# Designing a minibinder against a bS18 acetyltransferase

The target is [ribosomal protein bS18]-alanine N-acetyltransferase from Bacillota.

Target sequence: MMKIIIRPMEQGDIDDIVKVENNSFSTPWSREAFTKELSNPMALYLCVVYEEHVIGYAGLWKIYDEGHITNVAILSTFRGHGISKLLMKDMIEMSIENNINRLTLEVRESNLVALNLYTKLGFENCGKRPKYYSNPTEDAIIMWKELGNEAS

Starting binder sequence: SAHVRGYAEGDSAKQQQNALAEVIARNVREHLRRNGIKVEDSPTAQRILALLAEIKASEGDVSAQARETVALLRQLGMNKLAKFAKKRLLGE

The two are predicted to dock like this:
């Protein structure tokens, strides 16, 4: 059983975050982008910490009553252990605590692992953004999850 | 495990502004739906949606569009959203 801690991202995490980012994405965000992001009042970010190092992160922009997930990433050597699921459950919990009523994300159409995970977490496929990603060019699937009871 | 890039490469400030316009538009439509009002029967809502489309299409200063959007949201009785829009679109 891996002993991980999930907690809010801090400026001191950025060196590790850049390593996770470079491991996870073909066009990573810059260090400067993360520095700015942590000063953004709309941004809510969580880190996954293992043995005092950040091995993954997730974040969103809170826009009125919606959470727009920006990124979810786990270092490749730590994948396959259910860490993404735990991180996303904590993201959902944090979202509810911050009065977010629904979450949305984009994901590569070919990323069947992510699509399956998010479907099991209650996200639904709500459409596509054509040619949304580069390197390589690929469509994004748009997914939404309702968090609060908005029924009248 | 599943890693996700939620936003394409590009200007994150413009992406945030576009996401904000989309959020406002969704809330206006939901407000109309909850009150049994069709968009075609609300000139105020129609104007808001047009202004939000202009904001998304713009690469420049959107202050005039944002100011009018805030005023129209108040006309619809959406004062909480209007305060939010003023803060986020006008820097308030």
């Amino acid at each position: 059983m891996m002993k991980i801690i999930i907690r809010p991202m801090e400026q001191g995490d950025i060196d590790d975050i850049v390593k996770v980012e470079n491991n996870s994405f073909s066009t990573p965000w810059s260090r400067e982008a993360f520095t700015k992001e942590l000063s953004n009042p709309m941004a809510l970010y969580l880190c996954v910490v293992y043995e005092e190092h950040v091995i993954g992160y997730a974040g969103l922009w809170k826009i009125y009553d919606e959470g727009h997930i920006t990124n979810v990433a786990i270092l490749s050597t730590f994948r396959g252990h259910g860490i993404s699921k735990l991180l996303m459950k904590d993201m959902i919990e944090m979202s509810i605590e911050n009065n977010i009523n629904r979450l949305t994300l984009e994901v590569r159409e070919s990323n069947l692992v992510a699509l399956n995970l998010y479907t099991k977490l209650g996200f639904e496929n709500c459409g596509k953004r054509p040619k949304y990603y580069s390197n390589p060019t690929e469509d994004a699937i748009i997914m939404w999850k309702e968090l609060g009871n908005e029924a009248s | 495990s599943a890693h996700v890039r939620g936003y394409a490469e590009g200007d994150s400030a413009k992406q945030q502004q576009n996401a904000l316009a989309e959020v406002i538009a969704r809330n206006v439509r939901e407000h109309l739906r909850r009150n049994g009002i069709k968009v075609e029967d609300s000139p105020t809502a129609q104007r808001i949606l047009a202004l939000l489309a202009e904001i998304k299409a713009s690469e420049g200063d959107v202050s005039a569009q944002a100011r009018e959007t805030v005023a129209l949201l108040r006309q619809l009785g959406m004062n909480k959203l209007a305060k939010f829009a003023k803060k986020r679109l006008l820097g308030e």

All structures and binding outcomes here are computational predictions, and none has been measured.

## 1. Lysine 80 to isoleucine and leucine 81 to phenylalanine

The starting design is our first baseline. In its fourth helix, Leu81 rests against target Tyr64, which Lys80 only grazes. Mutating both together is predicted to be strongly deleterious, so the baseline stands. The variant cannot be placed reliably on the target, and neither mutation can be blamed alone.

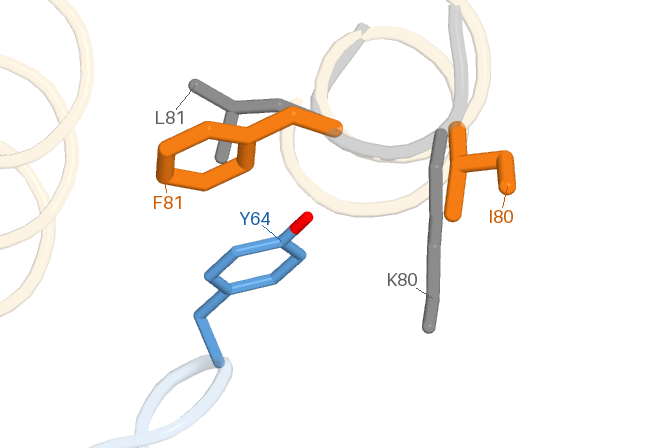
Lysine 80 to isoleucine and leucine 81 to phenylalanine, overlaid on the baseline pose near target Tyr64, with old side chains gray, new ones orange and target residues blue. Each close-up shows one of several predicted models, with close polar atoms joined by dashes; the discussion ignores those that don't recur across predictions.

## 2. Arginine 26 to lysine

Arg26, in the binder's first helix, forms a salt bridge with target Glu66 and lies against target Trp144. With lysine here, predicted binding is much weaker, and the mutation is dropped.

No dependable binding geometry emerges. Since lysine is also positive, charge alone seems insufficient. Arginine's longer reach and flat guanidinium group probably suit a site that combines a carboxylate with an aromatic ring.

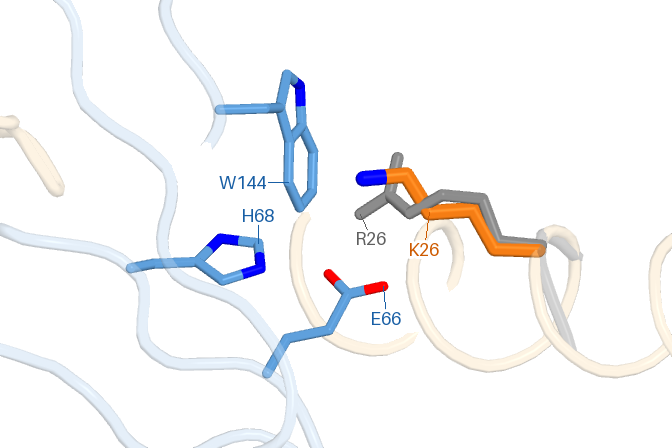
Arginine 26 to lysine, overlaid on the baseline pose beside target Glu66, His68 and Trp144.

## 3. Asparagine 27 to lysine

The next residue in that helix, Asn27, touches target Tyr64. Replacing it with lysine is predicted to be strongly beneficial, and this variant becomes the baseline.

Lys27 lies along target Tyr64 and Glu66 and forms salt bridges with Asp65 and Glu66. Pairing with these acids likely outweighs both the nearby positive charge of target Arg102 and the loss of binder Val23's contact with Tyr64.

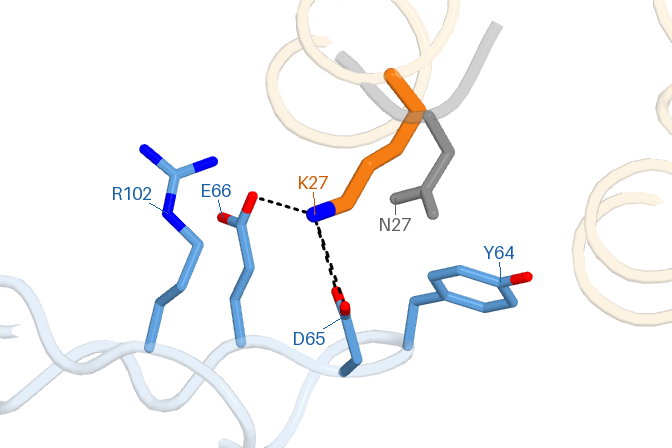
Asparagine 27 to lysine, with target Tyr64, Asp65, Glu66 and Arg102.

## 4. Lysine 80 to isoleucine and leucine 81 to tryptophan

Binder Lys80 still skims target Tyr64, while Leu81 sits against it. Predicted binding for this double mutant is far weaker, and neither change is kept. The model finds no convincing placement for it. Ile80 is shared with variant 1 and is therefore a suspect, but both variants also alter position 81.

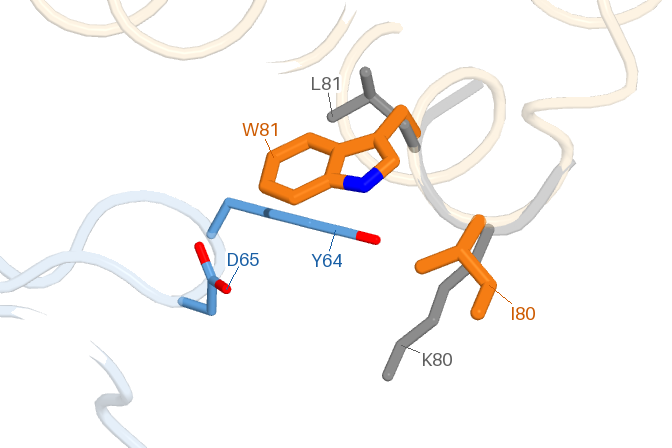
Lysine 80 to isoleucine and leucine 81 to tryptophan, overlaid on the baseline pose near target Tyr64 and Asp65.

## 5. Histidine 3 to phenylalanine

His3, in the binder's N-terminal loop, contacts target Ser24, Phe25 and Ala73, and its backbone hydrogen-bonds to Asn111. Phenylalanine is predicted to be neutral, so histidine stays.

The new ring touches target Phe25, Ala73 and Arg79, and the backbone bond persists. One flat ring apparently substitutes for another here, even without histidine's polar nitrogens.

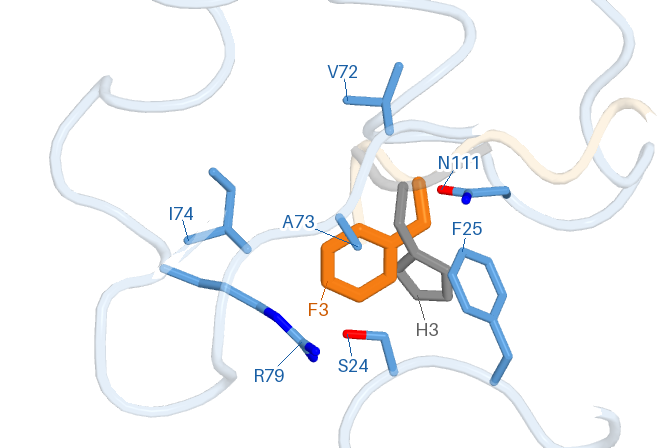
Histidine 3 to phenylalanine, among target residues including Ser24, Phe25, Ala73, Arg79 and Asn111.

## 6. Alanine 2 to leucine

Binder Ala2 touches target Ala114 and makes a backbone hydrogen bond to Tyr118. Leucine leaves predicted binding about the same and is not adopted.

The larger side chain contacts target Ser84, Val113, Ala114 and Leu117, but the bond to Tyr118 disappears. The added packing and the lost bond may cancel.

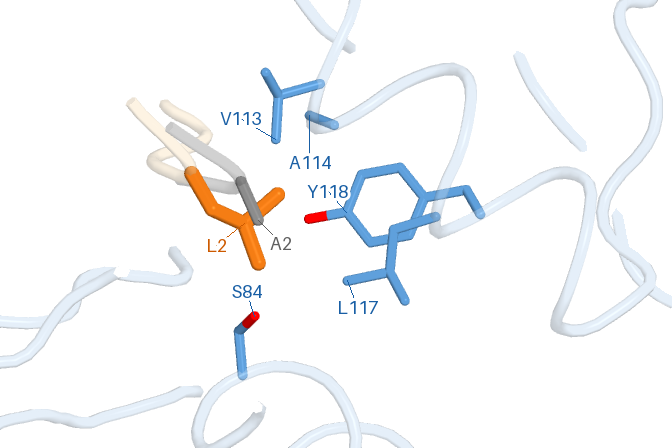
Alanine 2 to leucine, with target Ser84, Val113, Ala114, Leu117 and Tyr118.

## 7. Serine 1 to threonine

At the binder's tip, Ser1 meets target Arg79, and its backbone hydrogen-bonds to Asn111. The prediction for threonine is neutral, leaving the baseline unchanged.

Thr1 keeps the Arg79 contact but loses the hydrogen bond, while binder Ala2 gains packing against target Tyr118. A chain end can plausibly absorb such small rearrangements.

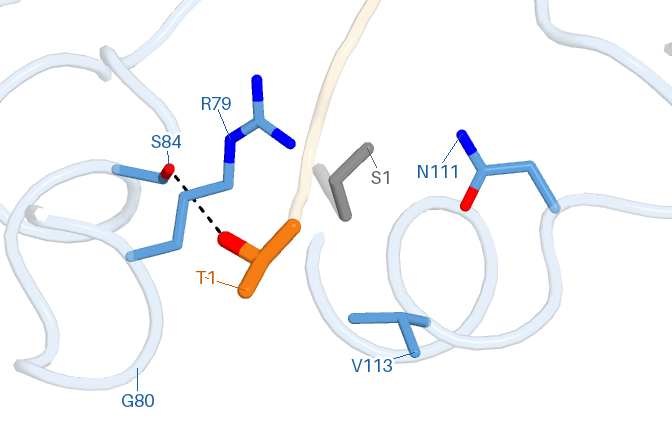
Serine 1 to threonine, near target residues including Arg79 and Asn111.

## 8. Valine 4 to serine

Binder Val4 lies against target Val72 and Tyr118 and pairs with Val72 through a backbone hydrogen bond. Predicted binding is essentially unchanged with serine, and valine is retained.

Ser4 preserves the backbone pairing, touches target Val107 and Tyr118, and hydrogen-bonds to Tyr118, while binder Ala2 loses its own bond to that tyrosine. The backbone pairing may matter more than the identity of the side chain.

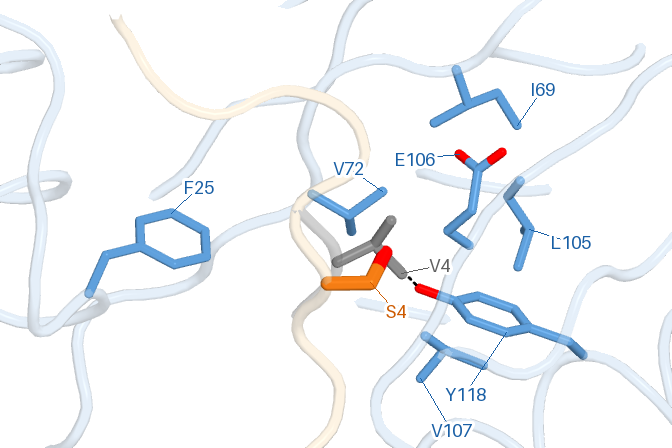
Valine 4 to serine, among target residues including Val72, Val107 and Tyr118.

## 9. Glutamate 9 to lysine and leucine 81 to phenylalanine

In the binder's loop, Glu9 contacts target Trp29, Ser30 and Ala33, hydrogen-bonding to both the side chain and backbone of Ser30. Binder Leu81 leans on target Tyr64. Together the mutations are predicted to be neutral, and neither is carried forward.

Lys9 only brushes target Pro28, and binder Tyr7 loses a backbone hydrogen bond to target Trp29. Phe81 maintains the Tyr64 contact. Phenylalanine can thus fit at 81, at least in this background, which adds to the suspicion around Ile80.

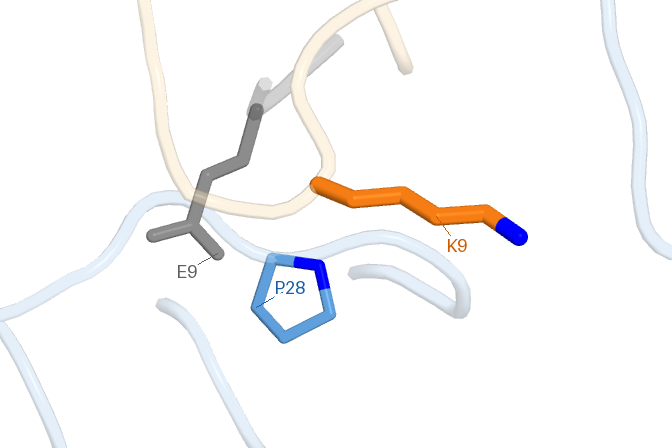
Glutamate 9 to lysine near target Pro28, with the baseline binder overlaid on the variant's pose.

## 10. Leucine 20 to isoleucine

Leu20, in the binder's first helix, makes a hydrophobic contact with target Ile63. Isoleucine gives stronger predicted binding and joins Lys27 in the baseline.

Ile20 touches the same target residue, so the contacts do not explain the gain. Branching closer to the backbone may give a snugger fit.

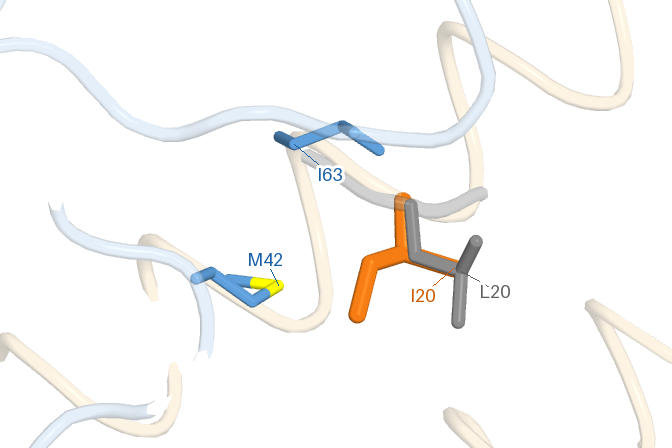
Leucine 20 to isoleucine, with target Met42 and Ile63.

## 11. Histidine 3 to methionine

In this baseline, binder His3 contacts target Ser24, Phe25, Ala73 and Arg79. It hydrogen-bonds to Arg79 and, through its backbone, to Asn111. Methionine is predicted to be neutral and is set aside.

Met3 retains only the packing with Ser24 and Arg79 and the backbone bond. That bond is common to histidine, phenylalanine and methionine, which may explain the tolerance here.

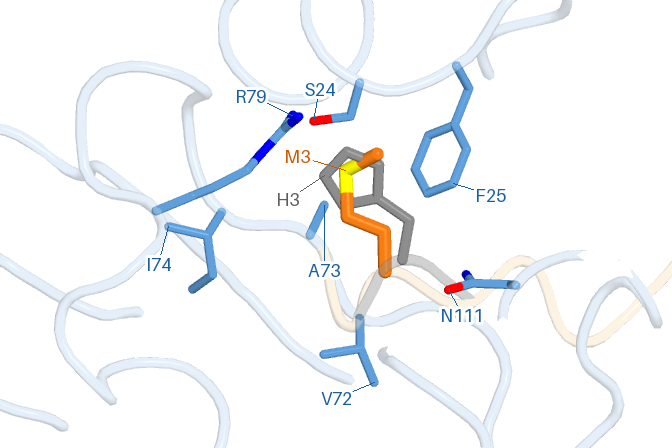
Histidine 3 to methionine, among target residues including Ser24, Phe25, Ala73, Arg79 and Asn111.

## 12. Lysine 27 to glutamine

Binder Lys27 lies against target Tyr64 and bridges to Asp65 and Glu66, close to Arg102. Predicted binding is weaker with glutamine, so lysine remains.

Gln27 still touches Tyr64 and hydrogen-bonds to Asp65, but the salt bridges are gone. Elsewhere, binder Ala2 gains contact with target Leu117. Both uncharged amides, asparagine and glutamine, trail lysine, suggesting that this site rewards positive charge.

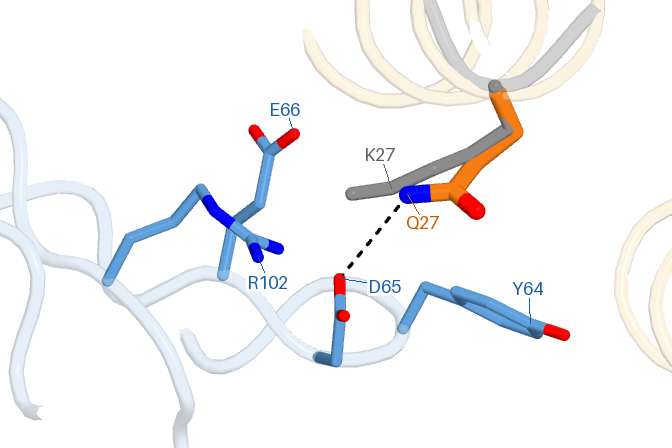
Lysine 27 to glutamine, with target Tyr64, Asp65, Glu66 and Arg102.

## 13. Alanine 8 to leucine

Ala8, in the binder's loop, makes only glancing contact with target Trp29. The change to leucine is predicted to be neutral, and the baseline holds.

Leu8 skirts target Thr27, Trp29 and Tyr132 without settling against any of them. Extra hydrophobic bulk probably offers little unless it becomes buried.

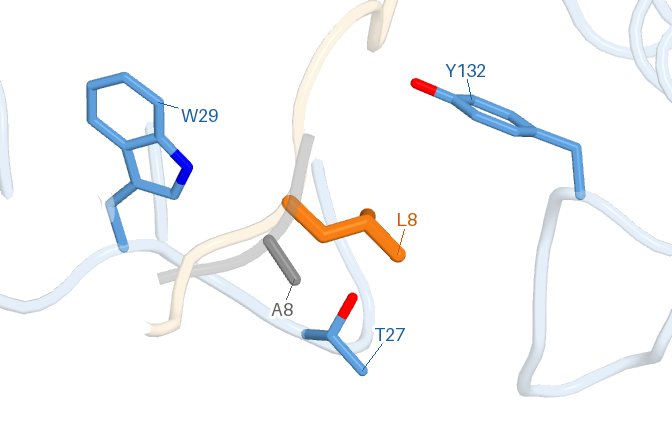
Alanine 8 to leucine, with target Thr27, Trp29 and Tyr132.

## 14. Glutamate 9 to glycine

Binder Glu9 touches target Trp29, Ser30 and Ala33, with hydrogen bonds to Ser30. Removing its side chain makes little difference to predicted binding, and glutamate stays.

Gly9 merely grazes Trp29. Binder Arg5 and Gly6 lose hydrogen bonds to target Asn71 and Tyr132, respectively, and binder Tyr7 loses contact with target Trp61. The contacts do not explain why these losses cost so little, though variant 9 also suggests that Glu9 is dispensable.

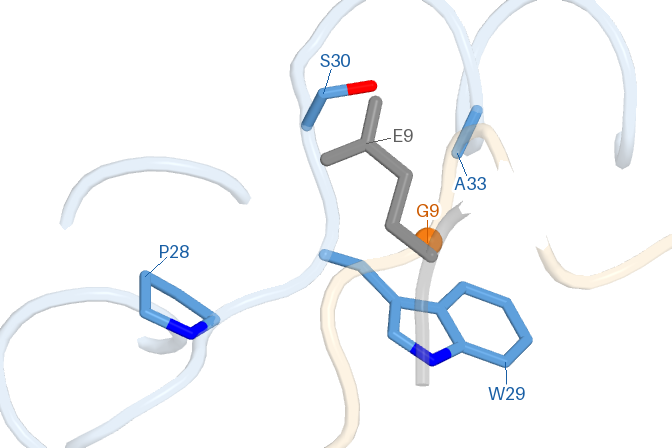
Glutamate 9 to glycine, with target Pro28, Trp29, Ser30 and Ala33.

## 15. Arginine 26 to tryptophan

Binder Arg26 pairs with target Glu66 and rests on Trp144. Tryptophan is predicted to be strongly deleterious, so arginine is kept.

Trp26 hardly reaches Glu66, the salt bridge and Trp144 contact vanish, and binder Lys27 loses its packing against Glu66. Lysine offers charge and tryptophan a flat surface, but this position appears to need arginine's combination of the two.

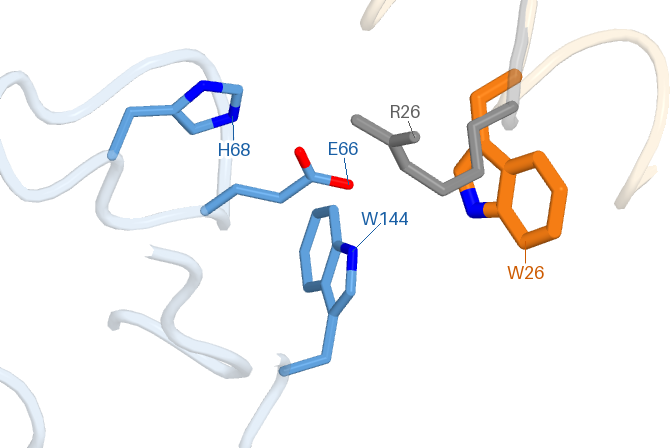
Arginine 26 to tryptophan, with target Glu66, His68 and Trp144.

## 16. Glycine 6 to threonine and serine 12 to proline

Binder Gly6 hydrogen-bonds through its backbone to target Tyr132 and to the backbone of Thr70. Ser12, in the binder's first helix, lightly brushes target Trp61. The pair is predicted to be beneficial, and both mutations enter the baseline.

Thr6 keeps those bonds, adds others to the backbones of target Ile69 and Glu106, and nestles against Thr70 and Glu106. Pro12 rests on target Trp29. Binder Glu9 trades its Trp29 contact for a hydrogen bond to target Ser134, and binder Val23 reaches target His68. Threonine's hydroxyl may anchor the loop, and proline's rigid ring may suit the tryptophan surface, but their contributions cannot be separated.

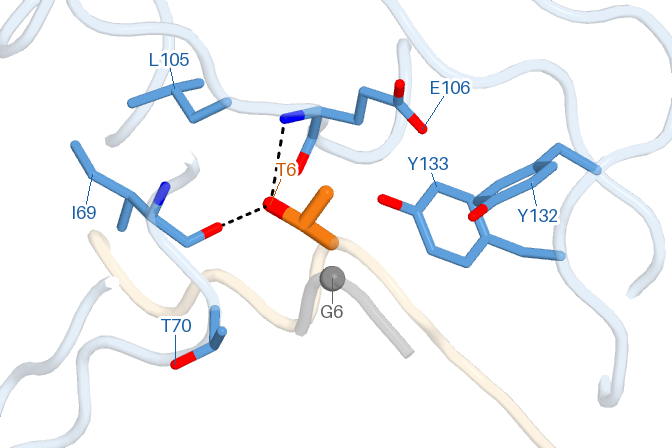
Glycine 6 to threonine, among target residues including Ile69, Thr70, Glu106 and Tyr132.

## 17. Valine 4 to methionine

Binder Val4 now contacts target Val72, Val107 and Tyr118, with its backbone still bonded to Val72. Methionine yields similar predicted binding and is not retained.

Met4 exchanges Val107 for target Leu105, while neighboring binder residues gain some contacts and lose others. As with serine, the backbone pairing survives, supporting the idea that it matters more than side-chain size.

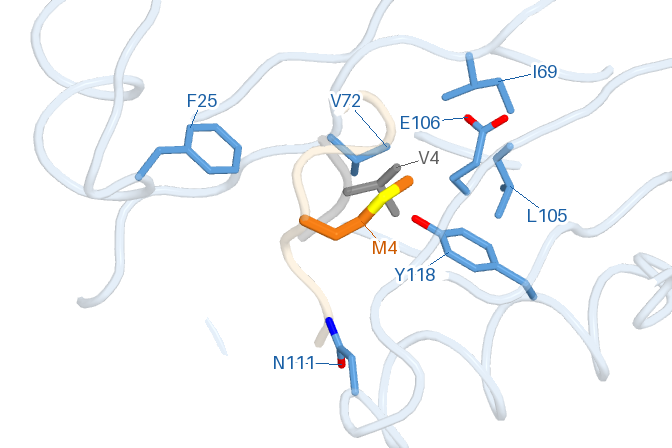
Valine 4 to methionine, among target residues including Val72, Leu105 and Tyr118.

## 18. Leucine 81 to methionine

Binder Leu81 sits against target Tyr64. Swapping in methionine is predicted to be neutral, so leucine stays.

Met81 covers the same tyrosine. Elsewhere, binder Ala8 and Glu9 gain packing, while Ala2 loses its bond to target Tyr118 and Lys27 its packing against target Glu66. Tyr64 seems to accept several hydrophobic partners here.

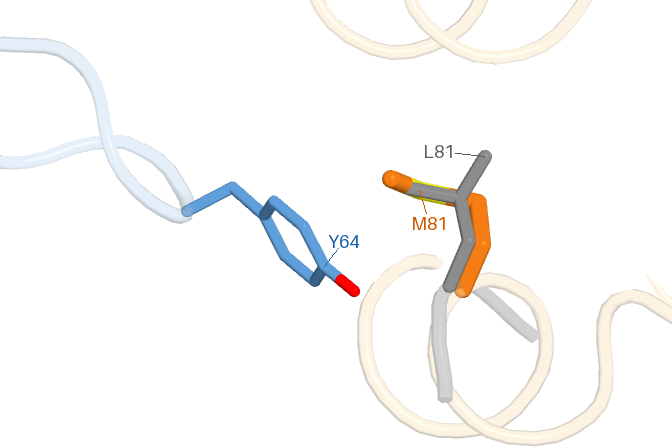
Leucine 81 to methionine, beside target Tyr64.

## The best design and what the target favors

Variant 16 is the best design overall, with much stronger predicted binding than the start. It carries glycine 6 to threonine, serine 12 to proline, leucine 20 to isoleucine and asparagine 27 to lysine.

Final binder sequence: SAHVRTYAEGDPAKQQQNAIAEVIARKVREHLRRNGIKVEDSPTAQRILALLAEIKASEGDVSAQARETVALLRQLGMNKLAKFAKKRLLGE

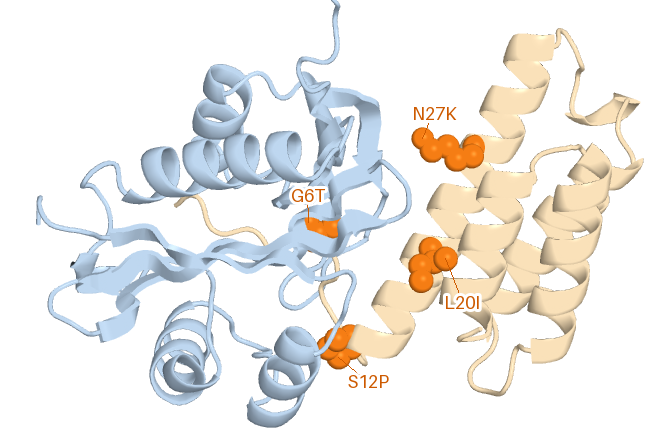
The final complex, with the target pale blue, the binder pale orange and side chains that differ from the start as orange spheres.

Most clearly, the predictions favor positive side chains facing target Asp65 and Glu66: arginine at binder position 26, where it also meets target Trp144, and lysine at 27. They also favor isoleucine at 20, against target Ile63 and Met42, and threonine at 6 together with proline at 12.

The binder's N-terminal loop appears to rely heavily on backbone hydrogen bonds. Positions 1 to 4, 8 and 9 tolerate the substitutions tried, without predicted gain. Other modelled contacts are untested by mutation, including binder Arg5's salt bridge to target Glu21, binder Tyr7, Gln15 and Gln16 around target Trp61, and binder Phe84 against target Ile63 and Tyr64.

At binder position 81, leucine, methionine and phenylalanine can each cover target Tyr64. The predictions argue against combining isoleucine at 80 with an aromatic residue at 81, replacing Arg26 with lysine or tryptophan, and giving up the positive charge at 27.